# Worked Example: Refining an Antibody Fv Against the Copper Chaperone CopZ

## The starting design

The target is CopZ from Bacillaceae, a small protein that carries copper inside bacterial cells. The binder is an antibody Fv, a heavy chain (HC) paired with a light chain (LC). Every structure and every binding outcome below was computed, and none has been measured.

Target sequence: MITRTFSITDFHKGDEARIEEILYDVWGVRNVEVNSNLGLATVSFDEKAASWQDFTQAVADSGFEVNG

Starting binder, HC then LC: VH: EVQLQQSGAELVRAGSSVKMSCKASGYIFDLSVINWVKQRPGQGLEWIGYIVPEIGLPKYNEKFKGKTTLTVDKSSSTAYMQLRSLTSEDSAVYFCARILVTTRTSKMDYWGQGTTLTVSS VL: DISMTQGTSSLSARLGDRVTISCRASQDIENDLNWYQQKPDGTVSLLIYYASNLQSGVPSRFSGSGSGTDYSLTISTLEQEDIATYFCQQTKGLPFTFGGGTKLEIK

This is the structural model for those sequences.
Amino acid sequence: MITRTFSITDFHKGDEARIEEILYDVWGVRNVEVNSNLGLATVSFDEKAASWQDFTQAVADSGFEVNG
Amino acid sequence: EVQLQQSGAELVRAGSSVKMSCKASGYIFDLSVINWVKQRPGQGLEWIGYIVPEIGLPKYNEKFKGKTTLTVDKSSSTAYMQLRSLTSEDSAVYFCARILVTTRTSKMDYWGQGTTLTVSS
Amino acid sequence: DISMTQGTSSLSARLGDRVTISCRASQDIENDLNWYQQKPDGTVSLLIYYASNLQSGVPSRFSGSGSGTDYSLTISTLEQEDIATYFCQQTKGLPFTFGGGTKLEIK
């Protein structure tokens, strides 16, 4: 199990629930923490079930600019 | 035990640059952001910015853009702050402080001991 | 930027006094407010986070209250070790900003 963090540009408090939902829909996810005050999302996941790119791409596909 | 150990006091001439360090121990470095805070003598605290160790990307208070560069070395769990073009206004104590990214609270729960910078003419 | 104002820069009190330090934000910060203590030797530590939550290891004589723009730190019974400067900090938005500090002295 791995824990990784990425940044999300123009991410506001109203977006937190949506970002969490997107990340929890990725196979292998174990935990998600989002903090719009820092502009960061942190994901714990099973690296045998998912790659890190599965998480960052899911958020990017929903219209957010991501870095990490 | 969580510790942020900062580098020693610096006495430098105006116009030069200085680089100070903040070494983290007792926790997983990548699960935090490292903040830097300035305190001039007899004055309050000013937030300089933070760096996300996992990404290596800083975020700056606009007031300190151009003055500061924040970097990390993940292999040594160390954050660095460089100050350039030093003037007497840069004489201060500089703190590092962590915020964990594994919670939603944005609290600086551990601080380094501070690095005193004195800029001489 | 969100500005933070502490109503007094210096406060004198006697041992055993109840002490209240105020902090006002220029806008609603929704309890994203921390309190820090800086001892005379320069050491900084977290006391209170999210307006009213006591940080682990902090004595229960410290408490935080308030909401919206107005916040307070209270020391119920002042002790010698509480001689320090106290700072509020908002974390609602970047840049994070601190109040100017309140230096607490023994009368």
């Amino acid at each position: 199990m791995i824990t990784r963090t990425f940044s999300i540009t123009d991410f506001h408090k109203g977006d937190e629930a949506r970002i969490e939902e997107i990340l929890y829909d990725v196979w292998g996810v174990r935990n998600v923490e989002v903090n719009s005050n820092l502009g960061l999302a942190t994901v714990s996941f099973d690296e045998k079930a998912a790659s890190w790119q599965d998480f960052t791409q899911a958020v990017a596909d929903s219209g957010f600019e991501v870095n990490g | 035990e969580v510790q942020l150990q900062q580098s020693g006091a610096e006495l430098v001439r105006a116009g030069s640059s200085v680089k100070m360090s903040c070494k983290a121990s007792g926790y997983i470095f990548d699960l935090s952001v490292i903040n830097w805070v300035k305190q001039r003598p007899g004055q309050g605290l000013e937030w300089i910015g933070y760096i996300v160790p996992e990404i290596g990307l800083p975020k700056y208070n606009e007031k300190f853009k151009g003055k500061t560069t924040l970097t990390v070395d993940k292999s040594s769990s160390t954050a660095y702050m460089q100050l350039r073009s030093l003037t007497s206004e840069d004489s201060a104590v500089y703190f590092c402080a962590r915020i964990l990214v594994t919670t939603r609270t944005s609290k600086m729960d551990y601080w380094g001991q501070g690095t005193t910078l004195t800029v001489s003419s | 930027d969100i500005s933070m104002t502490q109503g007094t820069s210096s406060l004198s009190a006697r041992l055993g006094d109840r002490v209240t330090i105020s902090c006002r934000a220029s806008q609603d910060i929704e309890n994203d407010l921390n309190w820090y203590q800086q001892k005379p030797d320069g050491t900084v530590s977290l006391l209170i986070y999210y307006a009213s939550n006591l940080q682990s290891g902090v004595p229960s004589r410290f408490s935080g209250s308030g909401s919206g723009t107005d916040y307070s730190l209270t020391i119920s019974t002042l002790e010698q070790e509480d001689i320090a400067t106290y700072f509020c900090q908002q974390t609602k938005g970047l840049p994070f900003t601190f109040g100017g500090g309140t230096k607490l002295e023994i009368k």

Residues are numbered sequentially along each chain. The starting binder sat on target strand residues around T3–T5 and L38–T42 and on the neighbouring loop at N37. From HC CDR-H2, Y50 and V52 covered L38 and L40, while E54 formed a salt bridge with target R4. From CDR-H3, I99 covered L38, V101 paired with T42 through its backbone, R104 formed salt bridges with E20 and E33, and S106 hydrogen-bonded to N35. HC L31 rested against T3. On the LC side, D32 and the backbone of T91 hydrogen-bonded to N37, and F96 lay against L38.

Each trial changed two or three residues of the running best, which was replaced only when a variant was predicted to bind better.

## Trial 1: HC E54→P + HC L57→R + LC D32→P

Two mutations fell in CDR-H2 and one in CDR-L1. With E54→P + L57→R + D32→P applied, binding to the target was presumably reduced, and the running best stood. E54 had held R4 by a salt bridge and hydrogen-bonded to the backbone of T5; P54 did neither. P32 likewise lost the hydrogen bond to N37, while R57 gained contact with N67. A plausible reason is that proline's side chain offers neither charge nor hydrogen bonding, though the three changes were not separated.

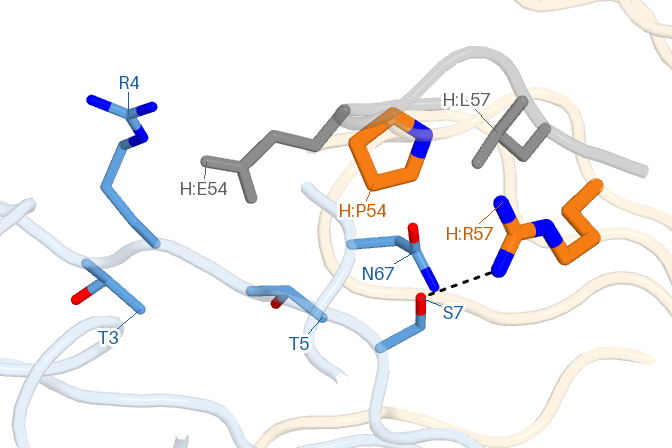
HC E54→P and L57→R near target residues T3, R4, T5, S7 and N67, with the old side chains gray, the new ones orange and the target's residues blue. Each close-up shows one of several predicted models, with close polar atoms joined by dashes; the discussion ignores those that don't recur across predictions.

## Trial 2: HC K59→V + LC T91→V

K59 lies in CDR-H2 and T91 in CDR-L3. For the K59→V + T91→V variant, predicted affinity for the target relative to the running best stayed level, so neither mutation was carried forward. Residue 59 had no lasting contact with the target before or after. Residue 91 kept its hydrogen bond to N37, which comes from the binder's backbone and so probably survives a change of side chain.

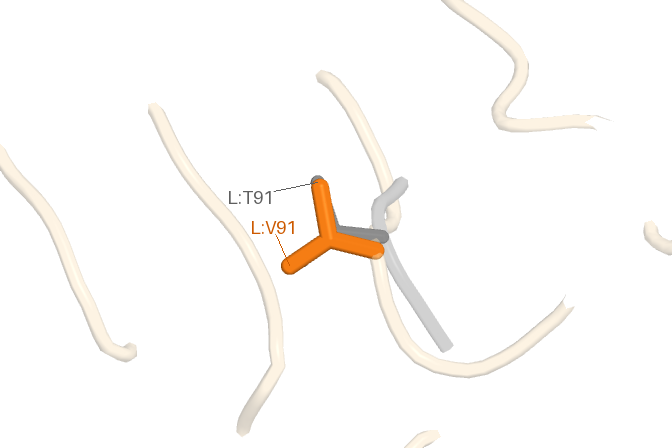
LC T91→V, with no target residue close enough to be drawn.

## Trial 3: HC S106→D + LC F96→R

These positions belong to CDR-H3 and CDR-L3. Judged against the running best, S106→D + F96→R was predicted to confer no change in binding to the target, and the running best was kept. D106 retained the hydrogen bond to N35, added one to N37 and touched L38. R96 gave up F96's contact with L38 for a hydrogen bond to the backbone of N37. Gains and losses may have offset each other, but the pair cannot be divided.

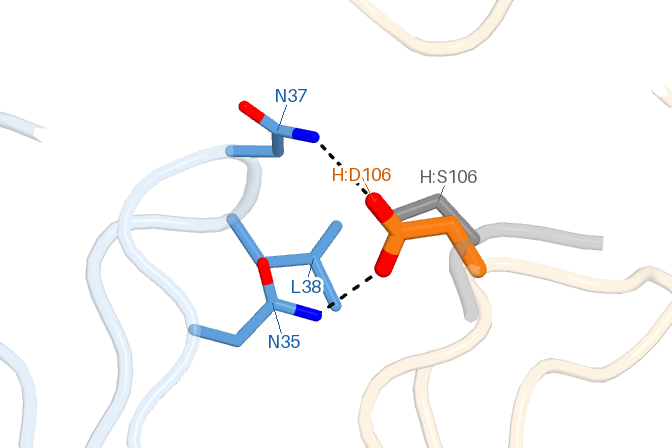
HC S106→D near target residues N35, N37 and L38.

## Trial 4: HC L31→I + HC R104→V

L31 sits in CDR-H1 and R104 in CDR-H3. L31→I + R104→V likely made the binder, relative to the running best, a looser one, and it was set aside. I31 no longer rested against T3, and V104 lost the salt bridges to E20 and E33, keeping only slight contact with E33, V34 and N35. E54 also lost its contacts with T5. An uncharged valine cannot pair with acidic residues, which may have contributed.

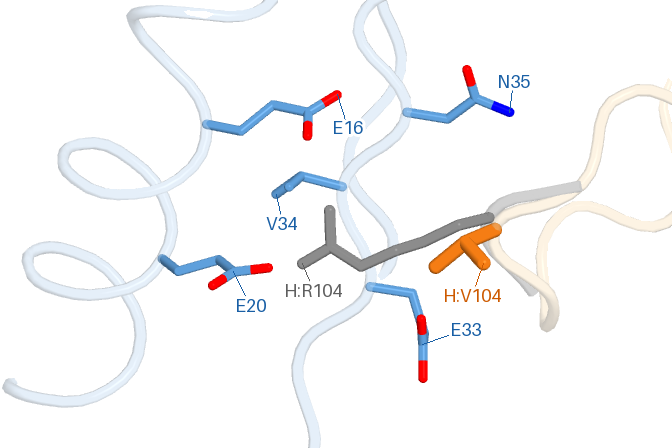
HC R104→V near target residues E16, E20, E33, V34 and N35.

## Trial 5: HC L57→Y + HC V101→Y

One mutation was in CDR-H2, the other in CDR-H3. Per the model, L57→Y + V101→Y probably impaired recognition of the target, and the running best remained. Y57 reached S7 and N67, more than L57 had managed. Y101, however, lost the backbone hydrogen bond to T42 and lay against T5 and L40 instead, while E54 lost its salt bridge with R4. Tyrosine's bulk at 101 may have disturbed this region, although both positions changed at once.

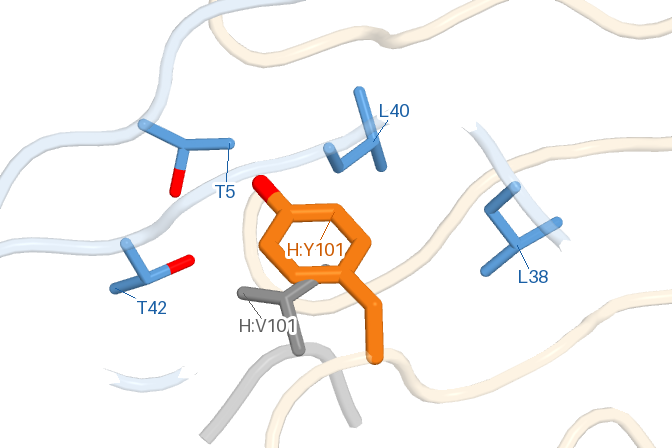
HC V101→Y near target residues T5, L38, L40 and T42.

## Trial 6: HC T102→K + HC R104→H

Both residues are in CDR-H3. With T102→K + R104→H applied, binding to the target was presumably reduced, and neither mutation was kept. T102 had made only slight contact with E33, whereas R104 had bridged E20 and E33. Neither new side chain could be placed reliably in the model, so the contacts do not explain the result.

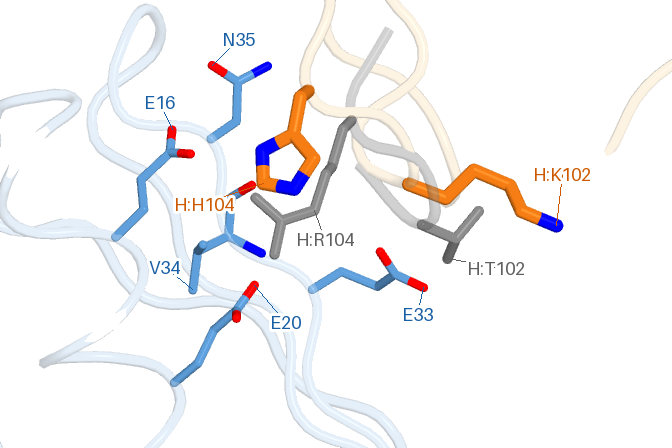
HC R104→H and T102→K near target residues E16, E20, E33, V34 and N35.

## Trial 7: HC E54→R + LC D32→E

This pair revisited CDR-H2 and CDR-L1. For the E54→R + D32→E variant, predicted affinity for the target relative to the running best fell, and the design was not adopted. E32 kept the hydrogen bond to N37 and added a salt bridge with K13. R54, by contrast, replaced an attraction to R4 with two positive charges side by side. That repulsion is a likely reason, if not an isolated one.

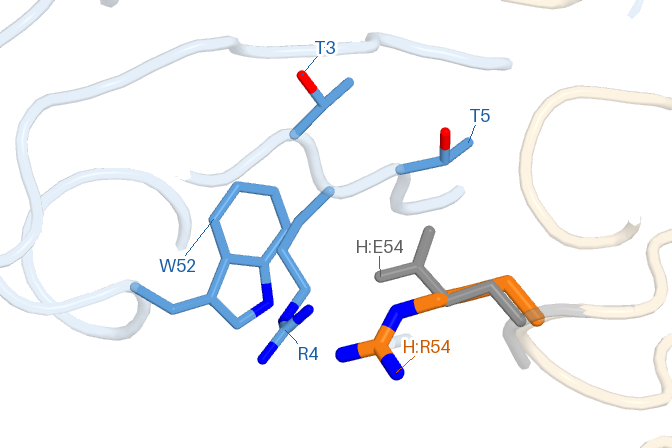
HC E54→R near target residues T3, R4, T5 and W52.

## Trial 8: HC R104→P + LC K92→N

R104 is in CDR-H3 and K92 in CDR-L3. Judged against the running best, R104→P + K92→N was predicted to confer improved binding to the target, and it became the new running best. P104 surrendered the salt bridges to E20 and E33 and only grazed E33 and N35. N92 stayed at the fringe of K13 and N37. Elsewhere, LC E30 formed a salt bridge with K13, which may have helped, but the contacts do not fully account for the gain.

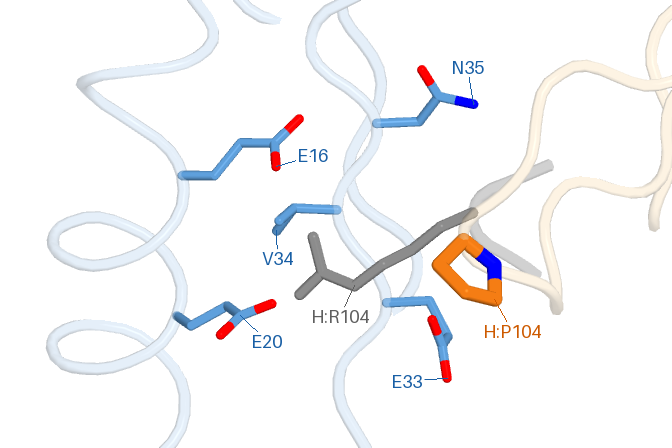
HC R104→P near target residues E16, E20, E33, V34 and N35.

## Trial 9: HC E54→A + HC V101→T

These mutations returned to CDR-H2 and CDR-H3. E54→A + V101→T likely made the binder, relative to the running best, a tighter one, and both were carried forward. A54 lost the salt bridge with R4 and the hydrogen bonds to T5. T101 kept the backbone hydrogen bond to T42 and added side-chain hydrogen bonds to T5 and T42. Threonine's hydroxyl, which valine lacks, plausibly outweighed the loss at 54, though the pair was tested only together.

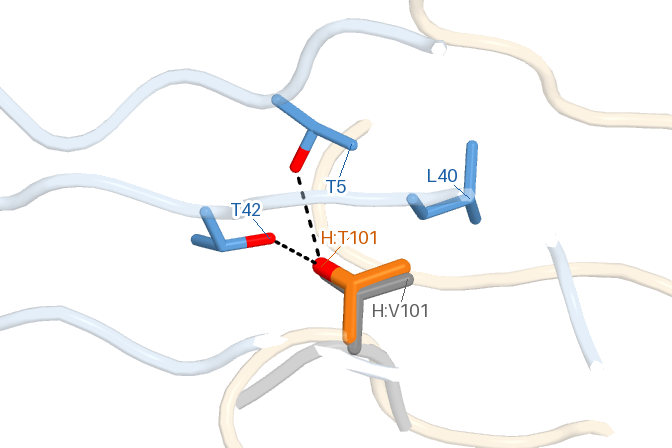
HC V101→T near target residues T5, L40 and T42.

## Trial 10: HC T102→V + LC F96→Y

The mutated residues lie in CDR-H3 and CDR-L3. Per the model, T102→V + F96→Y probably impaired recognition of the target, and by a large margin, so the running best stood. V102 kept the same slight contacts with T3, E33 and T42. Y96 exchanged F96's contact with L38 for a hydrogen bond to N37, while LC D32 lost its own bond to N37. Losing nonpolar contact with L38 may have mattered, but these shifts seem small beside so large a drop.

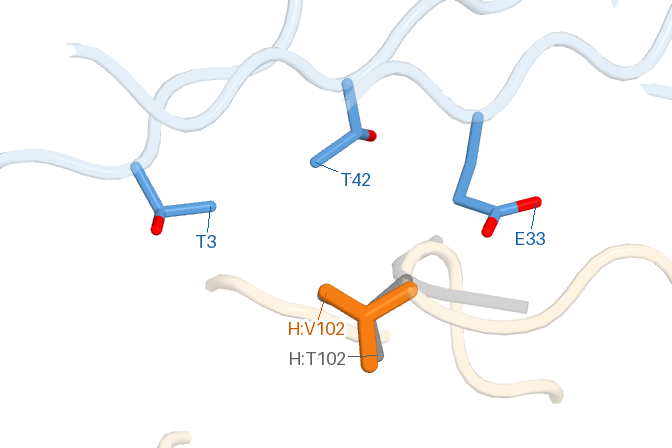
HC T102→V near target residues T3, E33 and T42.

## Trial 11: LC N31→G + LC L94→Y

Both mutations were in the light chain, in CDR-L1 and CDR-L3. With N31→G + L94→Y applied, binding to the target was presumably enhanced, and the variant became the running best. Residue 31 had no lasting target contact in either form. L94 had made only marginal contact with N37, whereas Y94 hydrogen-bonded to its backbone. Tyrosine's polar hydroxyl makes that bond possible and may explain the gain, although a contribution from G31 cannot be excluded.

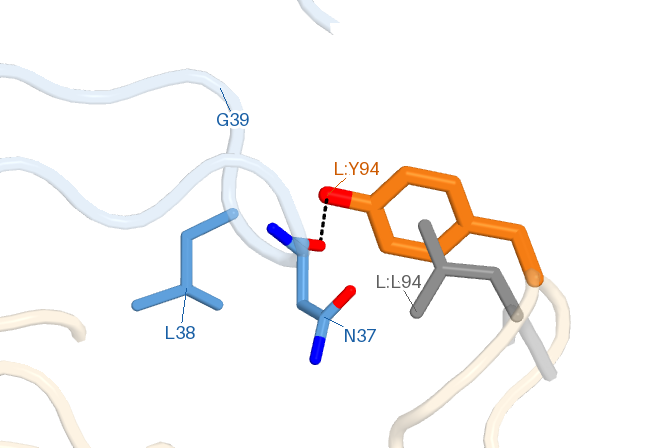
LC L94→Y near target residues N37, L38 and G39.

## Trial 12: HC L31→R + LC T91→E

The changes fell in CDR-H1 and CDR-L3. For the L31→R + T91→E variant, predicted affinity for the target relative to the running best fell sharply, and neither mutation was kept. R31 still lay against T3, and E91 kept its backbone hydrogen bond to N37 while adding another. T101, however, lost its contacts with T5. Placing two charged side chains on a largely uncharged patch may have been costly, but the local contacts alone would not suggest so large a fall.

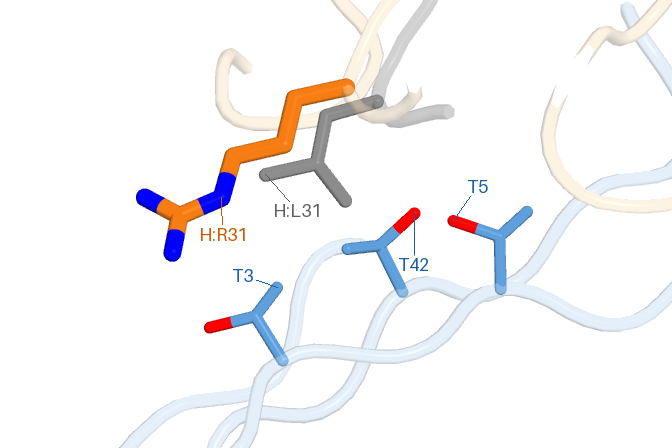
HC L31→R near target residues T3, T5 and T42.

## Trial 13: HC A54→D + HC T103→I

Position 54 is in CDR-H2 and 103 in CDR-H3. Judged against the running best, A54→D + T103→I was predicted to confer no change in binding to the target, so A54 and T103 remained. D54 formed a salt bridge with R4 and a hydrogen bond to the backbone of T5. I103 made the same slight contact with E33 as before. T101 lost its contacts with T5 and I55 its contact with S7, which may have cancelled the new attraction.

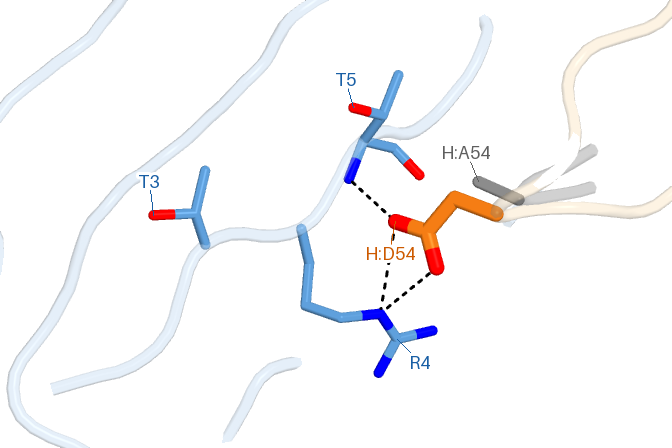
HC A54→D near target residues T3, R4 and T5.

## Trial 14: HC L57→W + LC D32→N

This trial altered CDR-H2 and CDR-L1. L57→W + D32→N likely made the binder, relative to the running best, a looser one, and it was dropped. W57 traded L57's contact with N67 for a faint one with S7. N32 lost both the salt bridge with K13 and the hydrogen bond to N37. Asparagine has no charge to offer a lysine, a reasonable partial explanation, with the effect of W57 unresolved.

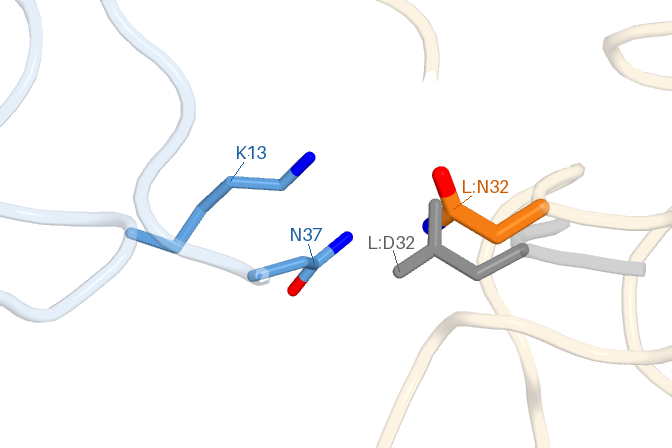
LC D32→N near target residues K13 and N37.

## Trial 15: HC P53→V + HC A54→D + HC T105→V

Two mutations were adjacent in CDR-H2 and the third was in CDR-H3. Per the model, P53→V + A54→D + T105→V probably enhanced recognition of the target, and all three entered the running best. D54 again formed the salt bridge with R4 and the hydrogen bond to the backbone of T5. V53 made no lasting contact, V105 stayed marginal to N35, and I55 lost contact with F6 and S7. Opposite charges at D54 and R4 probably helped, but D54 had brought no net gain alongside I103, so the credit remains shared.

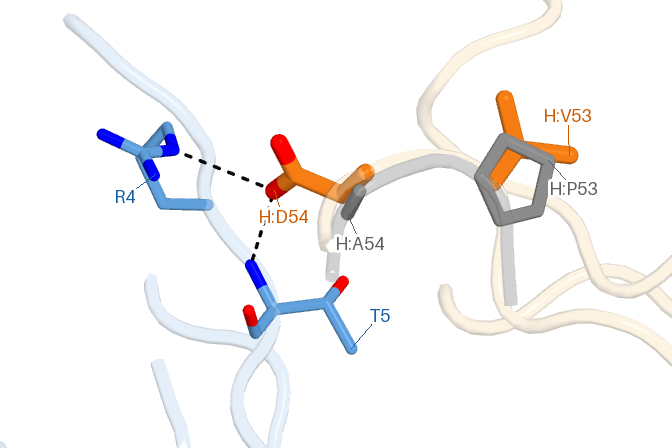
HC A54→D and P53→V near target residues R4 and T5.

## Trial 16: HC L57→P + HC T102→A

The residues belong to CDR-H2 and CDR-H3. With L57→P + T102→A applied, binding to the target was presumably reduced, and the running best was retained. P57 lost L57's slight contact with S7, while A102 remained marginal to E33 and T42. I55 gained contact with T5, F6 and S7, but Y50 lost its hydrogen bond to the backbone of L38. That lost polar contact may have outweighed the gains.

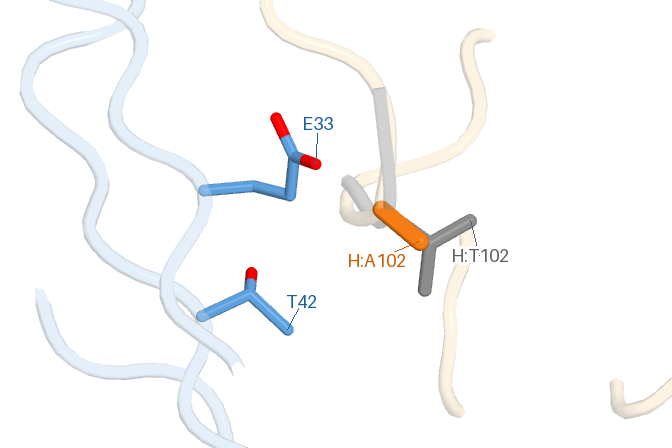
HC T102→A near target residues E33 and T42.

## Trial 17: HC D54→E + HC T101→V

Both mutations restored residues of the starting design, in CDR-H2 and CDR-H3. For the D54→E + T101→V variant, predicted affinity for the target relative to the running best fell, and D54 and T101 stayed. E54 preserved the salt bridge with R4 and the hydrogen bond to the backbone of T5. V101 kept only its backbone hydrogen bond and nonpolar contact with T42, losing the side-chain hydrogen bonds to T5 and T42. Valine cannot make such bonds, which is the likelier reason.

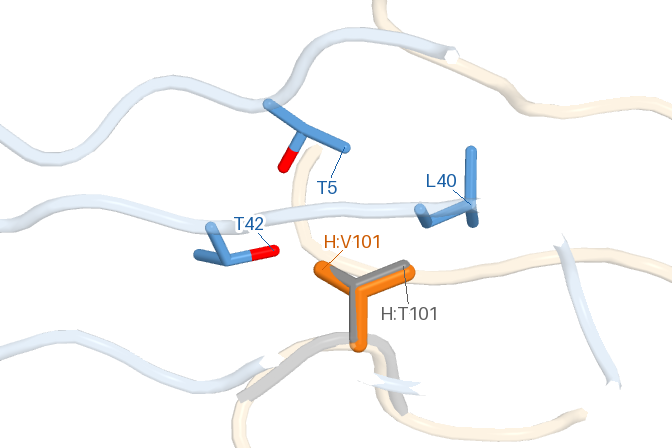
HC T101→V near target residues T5, L40 and T42.

## Trial 18: HC I99→T + HC T101→R

Both positions are in CDR-H3. Judged against the running best, I99→T + T101→R was predicted to confer greatly diminished binding to the target, and it was rejected. I99 had covered L38, and T101 had bonded to T5 and T42. Neither replacement settled into a reliable position in the model. Losing a nonpolar side chain opposite L38 may have contributed, but the new contacts are too uncertain to say more.

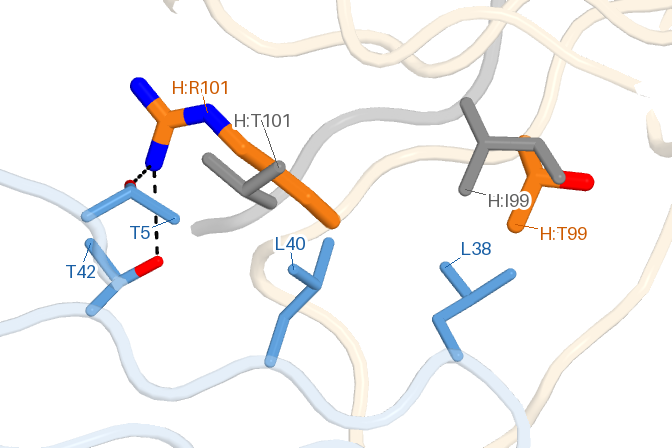
HC T101→R and I99→T near target residues T5, L38, L40 and T42.

## The final design

The overall best was the variant from Trial 15, predicted to bind far better than the starting design. It carries P53→V, E54→D, V101→T, R104→P and T105→V in HC, and N31→G, K92→N and L94→Y in LC.

Final binder, HC then LC: VH: EVQLQQSGAELVRAGSSVKMSCKASGYIFDLSVINWVKQRPGQGLEWIGYIVVDIGLPKYNEKFKGKTTLTVDKSSSTAYMQLRSLTSEDSAVYFCARILTTTPVSKMDYWGQGTTLTVSS VL: DISMTQGTSSLSARLGDRVTISCRASQDIEGDLNWYQQKPDGTVSLLIYYASNLQSGVPSRFSGSGSGTDYSLTISTLEQEDIATYFCQQTNGYPFTFGGGTKLEIK

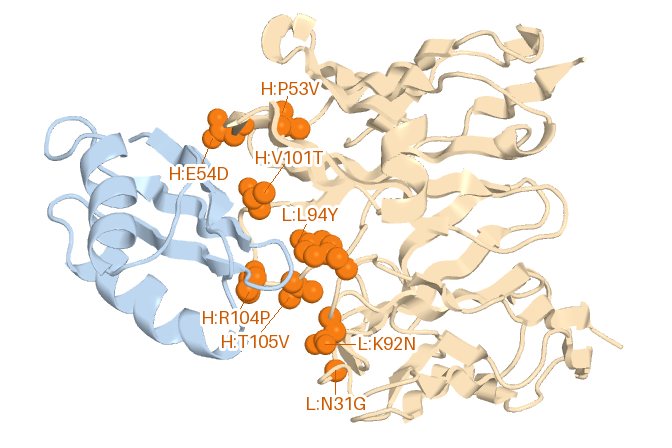
The whole final complex, with the target pale blue, the binder pale orange and the side chains that differ from the start shown as orange spheres.

## What this target wants from a binder

The predictions favor a nonpolar centre over L38 and L40, supplied by HC Y50, V52 and I99 with LC F96. F96 is the least certain of these: arginine there, paired with S106→D, left predicted binding level, while tyrosine, paired with T102→V, accompanied a large loss.

Beside that centre, HC 101 appears to need a small side chain that can hydrogen-bond to T5 and T42. Threonine was favored over valine, and tyrosine and arginine both appeared in weaker variants, though always with a partner mutation. HC 54 faces R4, so an acid suits it and arginine does not. Yet alanine featured in one improvement, so the salt bridge seems helpful rather than essential.

Around N37 and K13, the predictions favor keeping LC D32, since proline, glutamate and asparagine all appeared in weaker variants, and placing tyrosine at LC 94. LC T91 bonds through its backbone, so valine was tolerated; glutamate came with a large loss, alongside L31→R.

HC L31 and L57 are best left as leucine, because every replacement tried came in a weaker combination. At HC 104, proline belonged to an improvement while valine and histidine did not, even though proline gave up two salt bridges. The contacts leave that unexplained, a reminder that a count of visible bonds does not settle predicted affinity.